The binder covered a surface made of one helix, a neighbouring strand and the loops around them, where acidic side chains lay among hydrophobic ones. This surface belonged to a glutaredoxin family protein from an Actinomycetales bacterium, and a 63-residue minibinder met it with two helices and their flanking loops. All structures and binding effects described here were computed, not measured.

Target sequence: MVDESATQDAAAGEDVRIVLYTREDCHLCDVAFAIVEQVSLETGDEFIAVDIDYYPELRERFSDDVPVLAVDGRLVARWRFTAEMLRAALGRE

Starting binder: SRKLTREELERQLEMTIRMYKRLVKRNEESGEYAERIEIAERYIIYLERRIYLGEDDPDLFPF

Co-folded model of the target and the binder:
């Protein structure tokens, strides 16, 4: 069963500034996840991590692109990014 | 910025624990992920405090 909550929540994630599209067993994703967690703790900006494999629409869209970082509803980076890049996208130092 | 709902916090905790377990397993082979594991552990504690203790302060990162 496609997780109907996550399909809708992925689209509704725009209320949270940071959305990280990810999947299990993805080393780049785990690195990205840790970067986002670190910045979120530092700045207080919330993030939502979305496992694309629970949502067929997202899997089709992002399967070759994870991890995908979105900030304020726009896609900012794919595959590799730094804490500095995320802070800059958030308007933080 | 808006705060996560309890349901969002619980889902994020589950995902962080899964990532943490993957990092721990990989770290057994190389030792390379110790810093990332520490970040994940701190984030787990942060989420648990928000979910179970009602603490909404993002500055609860220890130390």
């Amino acid at each position: 069963m496609v997780d109907e909550s996550a399909t809708q929540d992925a689209a509704a994630g725009e209320d949270v500034r940071i959305v990280l599209y990810t999947r299990e067993d993805c080393h780049l994703c785990d690195v990205a996840f840790a970067i986002v967690e670190q910045v979120s703790l530092e700045t207080g900006d919330e993030f939502i991590a979305v496992d694309i494999d629970y949502y067929p629409e997202l899997r089709e869209r992002f399967s070759d692109d994870v991890p995908v970082l979105a900030v304020d509803g726009r896609l900012v980076a794919r595959w590799r990014f730094t804490a500095e890049m995320l802070r800059a996208a958030l308007g933080r130092e | 910025s808006r705060k996560l709902t309890r349901e969002e916090l619980e889902r994020q905790l589950e995902m962080t624990i899964r990532m943490y377990k993957r990092l721990v397993k990989r770290n057994e082979e190389s030792g390379e992920y110790a810093e990332r594991i520490e970040i994940a552990e701190r984030y787990i504690i942060y989420l648990e405090r928000r979910i179970y203790l009602g603490e909404d302060d993002p500055d609860l990162f220890p130390f």

Each variant carried one or more swaps in the parent, the best binder design up to that point.

## Variant 1: position 22

The first swap was R to K at position 22, in the first helix, where arginine lay against target E24 and formed a salt bridge with target D30. The variant ranked far worse than the parent and was dropped. It could not be placed reliably on the target. Since lysine keeps the charge, arginine's reach and forked hydrogen-bonding group probably mattered.

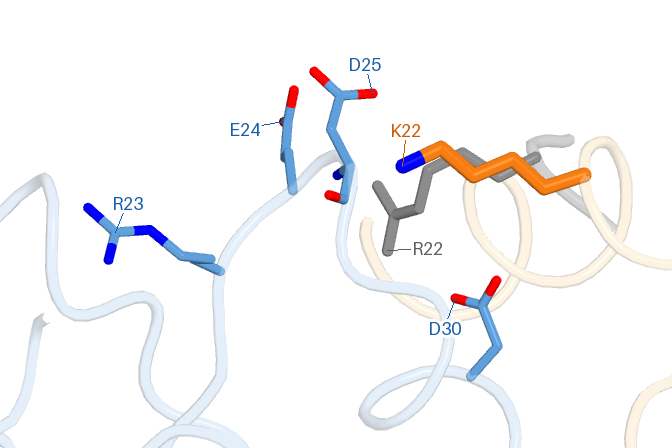
R to K at position 22, with the old side chain gray, the new one orange, and target E24, D25 and D30 blue. These views use one predicted model apiece and draw its polar contacts as dashes; the description keeps to bonds found in a majority of the models.

## Variant 2: positions 4 and 26

This variant paired L to R at position 4 with R to I at position 26. Binder L4 had touched target V16, E46 and I48, and binder R26 had touched target H27. The modelled interaction got much weaker, so the parent stayed. No dependable complex emerged. A charge may suit the leucine's largely hydrophobic site poorly, but either swap could be responsible.

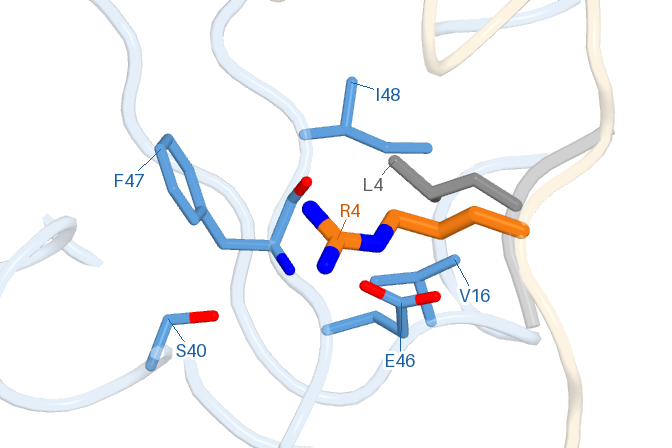
L to R at position 4, overlaid on the parent's pose near target V16, E46 and I48.

## Variant 3: position 36

In the second helix, R to I at position 36 replaced an arginine that rested on target A34. The variant scored above the parent and took its place. Isoleucine reached target V31 as well as A34, and this nonpolar pair likely favors a hydrocarbon neighbour. The gain came despite lost contacts between binder S1 and target R17, and between binder Q12 and the target A49 backbone.

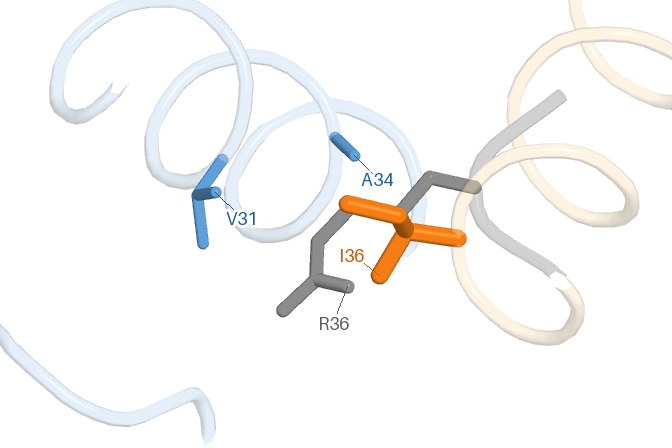
R to I at position 36, beside target V31 and A34.

## Variant 4: positions 22 and 42

Next came R to Y at position 22 and R to E at position 42. Binder R22 had formed salt bridges with target E24 and D30, while R42 had no regular partner. The variant underperformed heavily in silico and was discarded. Its placement was uncertain, plausibly because tyrosine cannot make those salt bridges, though the added negative charge may also have hurt.

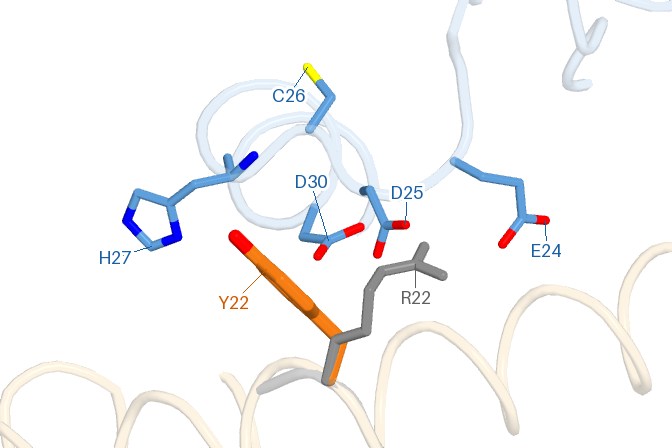
R to Y at position 22, overlaid on the parent's pose near target E24, H27 and D30.

## Variant 5: positions 26 and 60

The swaps were R to Y at position 26 and L to N at position 60. Binder R26 had touched and hydrogen-bonded to target H27, and L60 had no lasting contact. This variant was expected to be a stronger binder and became the parent. Tyrosine lay against target H27 and D30 and hydrogen-bonded to D30, while binder Y43 gained a hydrogen bond to target S40. Binder N60 found no partner, making tyrosine the likelier contributor, although it was not tested alone.

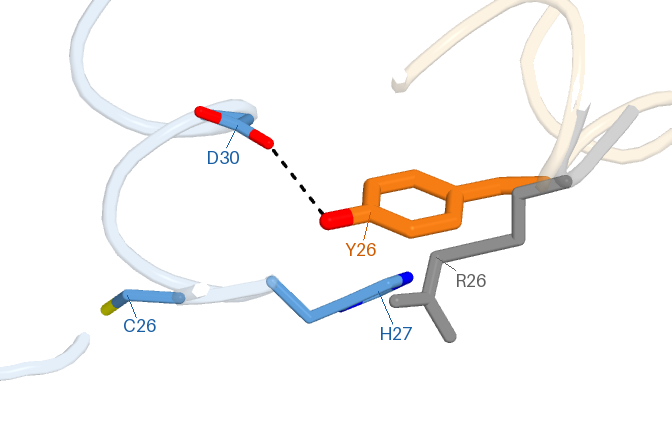
R to Y at position 26, with target C26, H27 and D30.

## Variant 6: positions 4, 12, 22 and 26

This variant combined L to M at position 4, Q to K at position 12, R to M at position 22 and Y to T at position 26. The old residues had engaged, in order, target E46, F47, the E24/D30 pair and the H27/D30 pair. It scored far below the parent, which was retained. With no trustworthy pose to inspect, the loss of binder R22 was only one suspect among several.

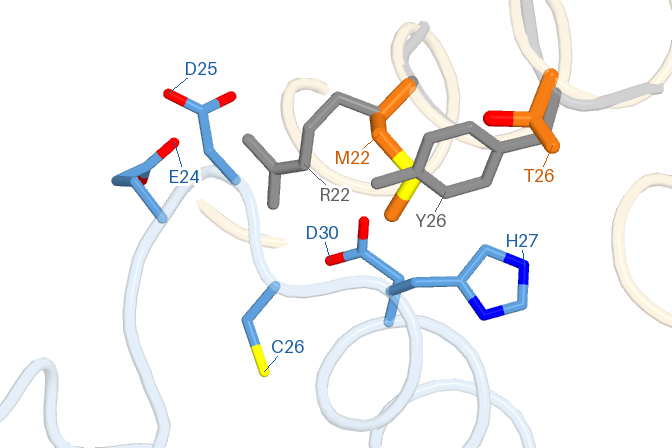
R to M at position 22 and Y to T at position 26, overlaid on the parent's pose near target E24, H27 and D30.

## Variant 7: position 59

D to P at position 59 altered a loop residue with no persistent target contact. The ranking hardly moved, and the parent stayed. Proline only grazed target L41, apparently too lightly to matter.

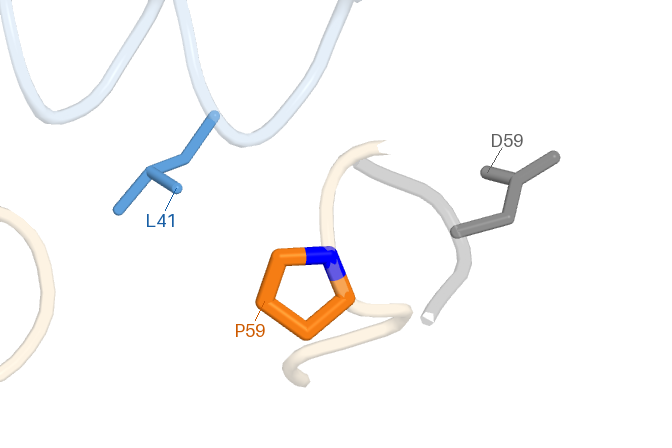
D to P at position 59, near target L41.

## Variant 8: positions 12, 22, 50 and 63

Here the swaps were Q to F at position 12, R to H at position 22, R to K at position 50 and F to K at position 63. Binder Q12 had hydrogen-bonded to the target F47 backbone, R22 had paired with target E24 and D30, and R50 with target E46; F63 had no regular partner. The variant was expected to be a much weaker binder and was set aside. Its position on the target was unresolved. Histidine, short and mostly neutral, probably replaced arginine poorly, but its effect was not isolated.

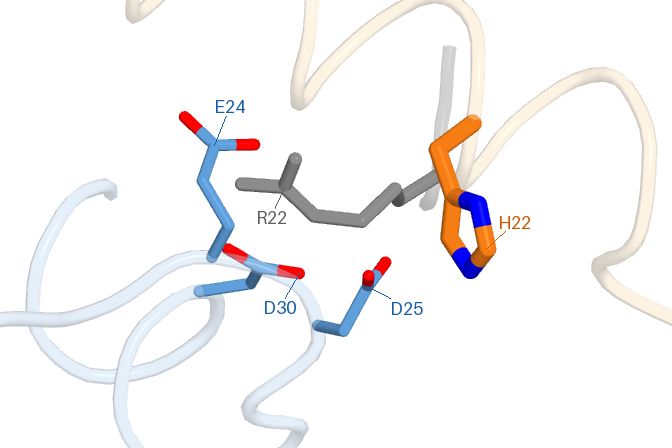
R to H at position 22, overlaid on the parent's pose near target E24, D25 and D30.

## Variant 9: positions 14, 26, 40 and 48

E to K at position 14 accompanied Y to R at position 26, A to M at position 40 and E to Y at position 48. Binder Y26 had engaged target H27 and D30, A40 had brushed target E37, and neither replaced glutamate had a steady partner. The variant ranked far worse and was not kept. Binder R26 contacted target H27 but not D30, M40 met target A34, and Y43 lost its bond to target S40. Positions 14 and 48 remained unengaged. The lost contacts may explain part of the drop.

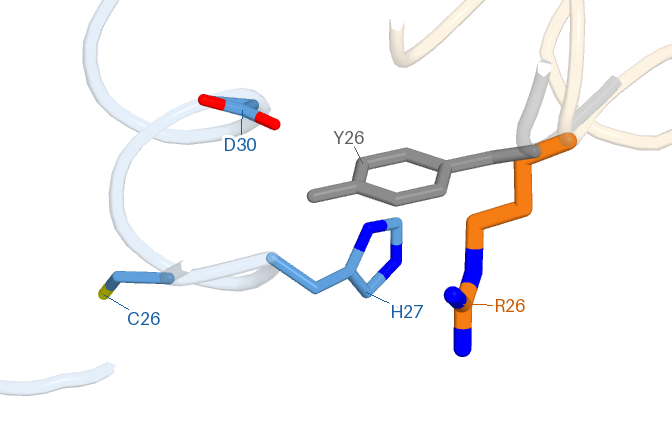
Y to R at position 26, with target C26, H27 and D30.

## Variant 10: positions 2 and 4

The opening loop received R to E at position 2 and L to V at position 4. Binder R2 had contacted target D15 and V16, and L4 had touched target E46 and made a backbone hydrogen bond with it. The modelled interaction got weaker, leaving the parent in place. Valine kept the E46 contacts, but glutamate disengaged, perhaps repelled by the acidic target loop. Binder E8 gained contacts with target I48 and A49, while Y43 lost its bond to target S40.

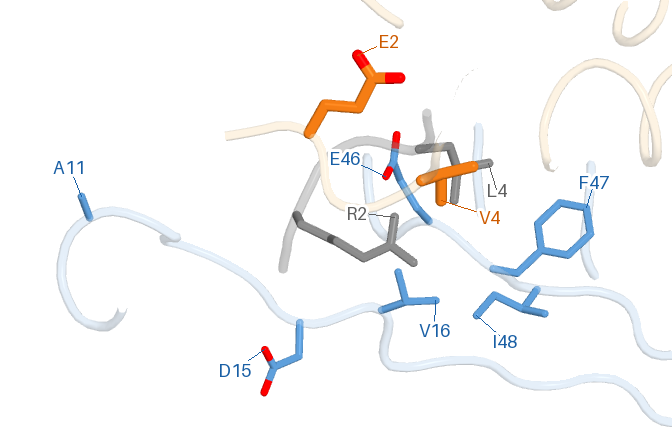
R to E at position 2 and L to V at position 4, with target D15, V16 and E46.

## Variant 11: positions 12 and 58

Q to M at position 12 came with P to N at position 58. Binder Q12 had touched target F47 and bonded to its backbone, and P58 had skimmed target L41 and G44. The variant scored about level with the parent, which was kept. Methionine lay along target F47, I48 and A49, and asparagine had no stable contact. The extra packing may have offset the lost hydrogen bond and other losses elsewhere.

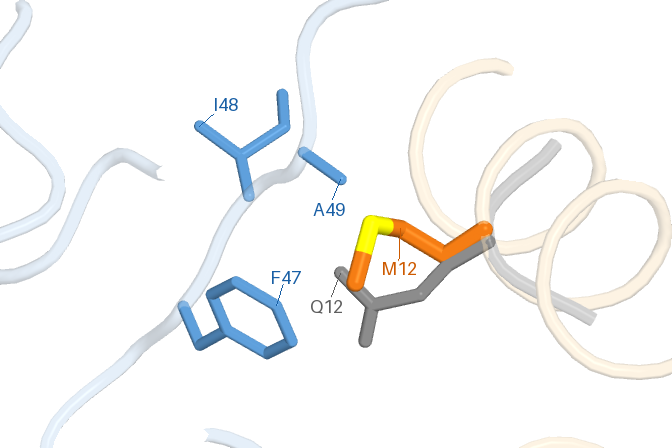
Q to M at position 12, beside target F47, I48 and A49.

## Variant 12: position 63

F to N at position 63 changed the binder's terminal residue, which had no lasting target contact. Performance in silico was about the same, and the swap was not adopted. Asparagine was equally unengaged, which likely explains the indifference.

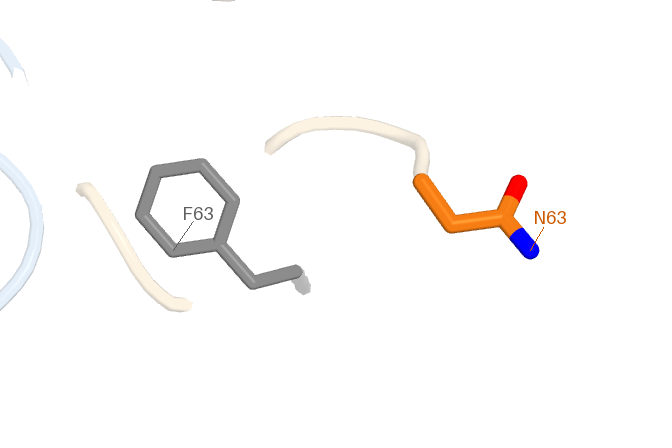
F to N at position 63, with the parent overlaid on the new pose and no target residue near enough to draw.

## Variant 13: position 16

T to S at position 16 replaced a threonine that hydrogen-bonded to target E37. The modelled interaction was essentially unchanged, so the parent remained. Serine kept that bond, suggesting that threonine's methyl group added little. Binder Y43 lost its bond to target S40 without evident cost.

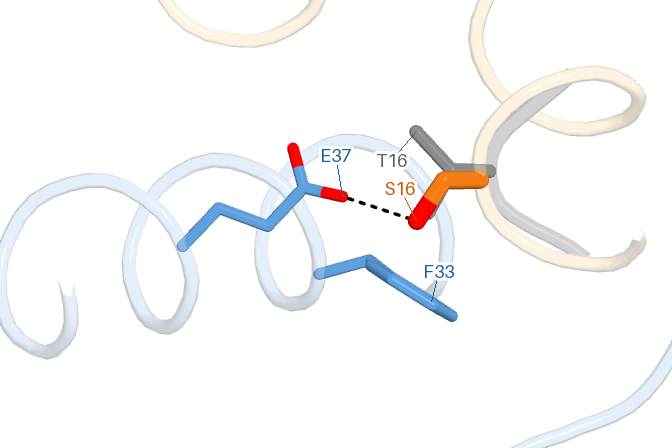
T to S at position 16, with target F33 and E37.

## Variant 14: positions 12, 33, 36 and 46

This variant joined Q to N at position 12, Y to F at position 33, I to M at position 36 and Y to H at position 46. The old residues had contacted, in order, target F47, H27, the V31/A34 pair and L41. It outperformed the parent in silico, and all four swaps were carried forward.

Binder N12 kept the bond to the target F47 backbone, and M36 and H46 kept their predecessors' partners. Binder F33 lost a hydrogen bond to target H27 and only brushed it. Elsewhere, binder L4 regained target V16, and Y43 lost its bond to target S40. These contacts did not clearly explain the gain.

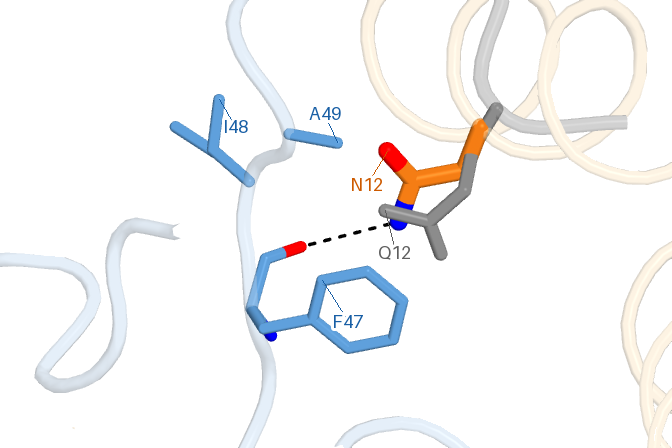
Q to N at position 12, beside target F47, I48 and A49.

## Variant 15: positions 33 and 43

F to V at position 33 was paired with Y to L at position 43. Binder F33 had grazed target H27, and Y43 had nestled against target E37, L41 and F47. The variant scored far below the parent and was rejected. Leucine kept the same partners, valine had none, and binder Y26 no longer rested on target H27. The smaller side chains may have filled the interface or supported their neighbours less well.

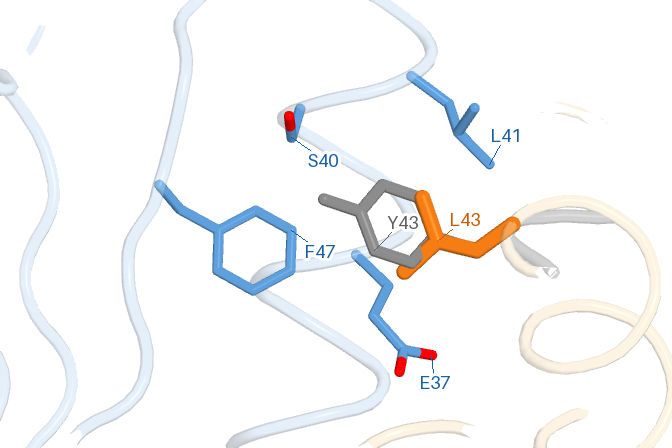
Y to L at position 43, with target E37, S40, L41 and F47.

## Variant 16: positions 26, 36, 42 and 46

The swaps were Y to R at position 26, M to N at position 36, R to K at position 42 and H to Y at position 46. Binder Y26 had engaged target H27 and D30, and M36 had covered target V31 and A34. Binder H46 and, faintly, R42 had touched target L41. The variant ranked worse, and the parent stood. Arginine contacted target H27 and formed a salt bridge with D30, and the L41 contacts persisted, but asparagine lost target V31. Reduced hydrophobic contact may have outweighed the added charge pairing.

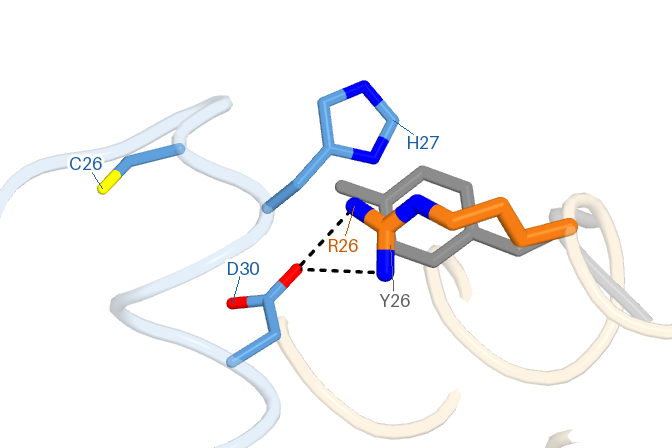
Y to R at position 26, near target C26, H27 and D30.

## Variant 17: position 1

S to M at position 1 replaced a serine that lay against target R17. The variant was expected to be a weaker binder and was not retained. Methionine met target G44 and D45 instead, suggesting that the larger side chain shifted the terminus to a less favorable spot.

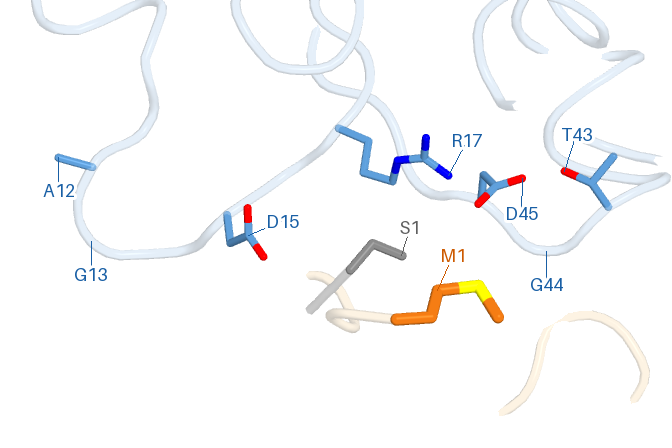
S to M at position 1, with target R17, G44 and D45.

## The design and its lessons

Variant 14 was the best overall and ranked far better than the start, with a confidently predicted interface. It differed from the start by binder N12, Y26, F33, M36, H46 and N60.

Final binder: SRKLTREELERNLEMTIRMYKRLVKYNEESGEFAEMIEIAERYIIHLERRIYLGEDDPDNFPF

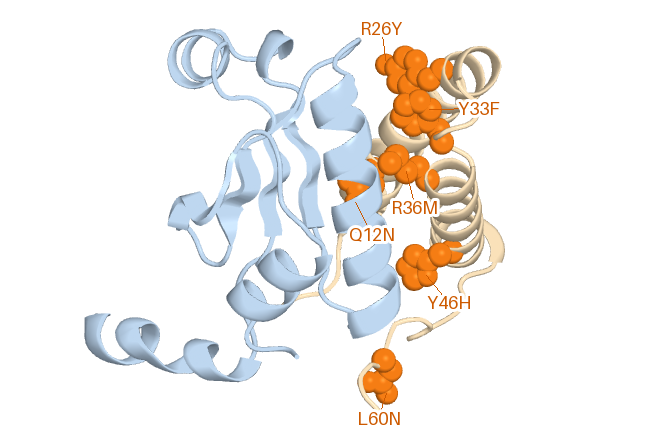
The final complex, with the target pale blue, the binder pale orange and the side chains changed from the start as orange spheres.

The predictions most clearly favor arginine at binder position 22, pairing with target E24 and D30. Every variant replacing it ranked far worse, including lysine alone. They also favor a hydrophobic residue at position 36 over target V31 and A34. On evidence from combined swaps, they prefer tyrosine at 26, by target H27 and D30, and aromatic residues at 33 and 43.

Binder M15 and M19 against target F33, and binder R18 and R50 paired with target E24 and E46, also lined the modelled interface but were never tested individually. Position 16 accepted either serine or threonine opposite target E37, and the swaps at 59 and 63 made little difference on their own. The predictions favor avoiding polar residues at 36, a bulky residue at 1 and, more tentatively, an acid at 2 or a charge at 4.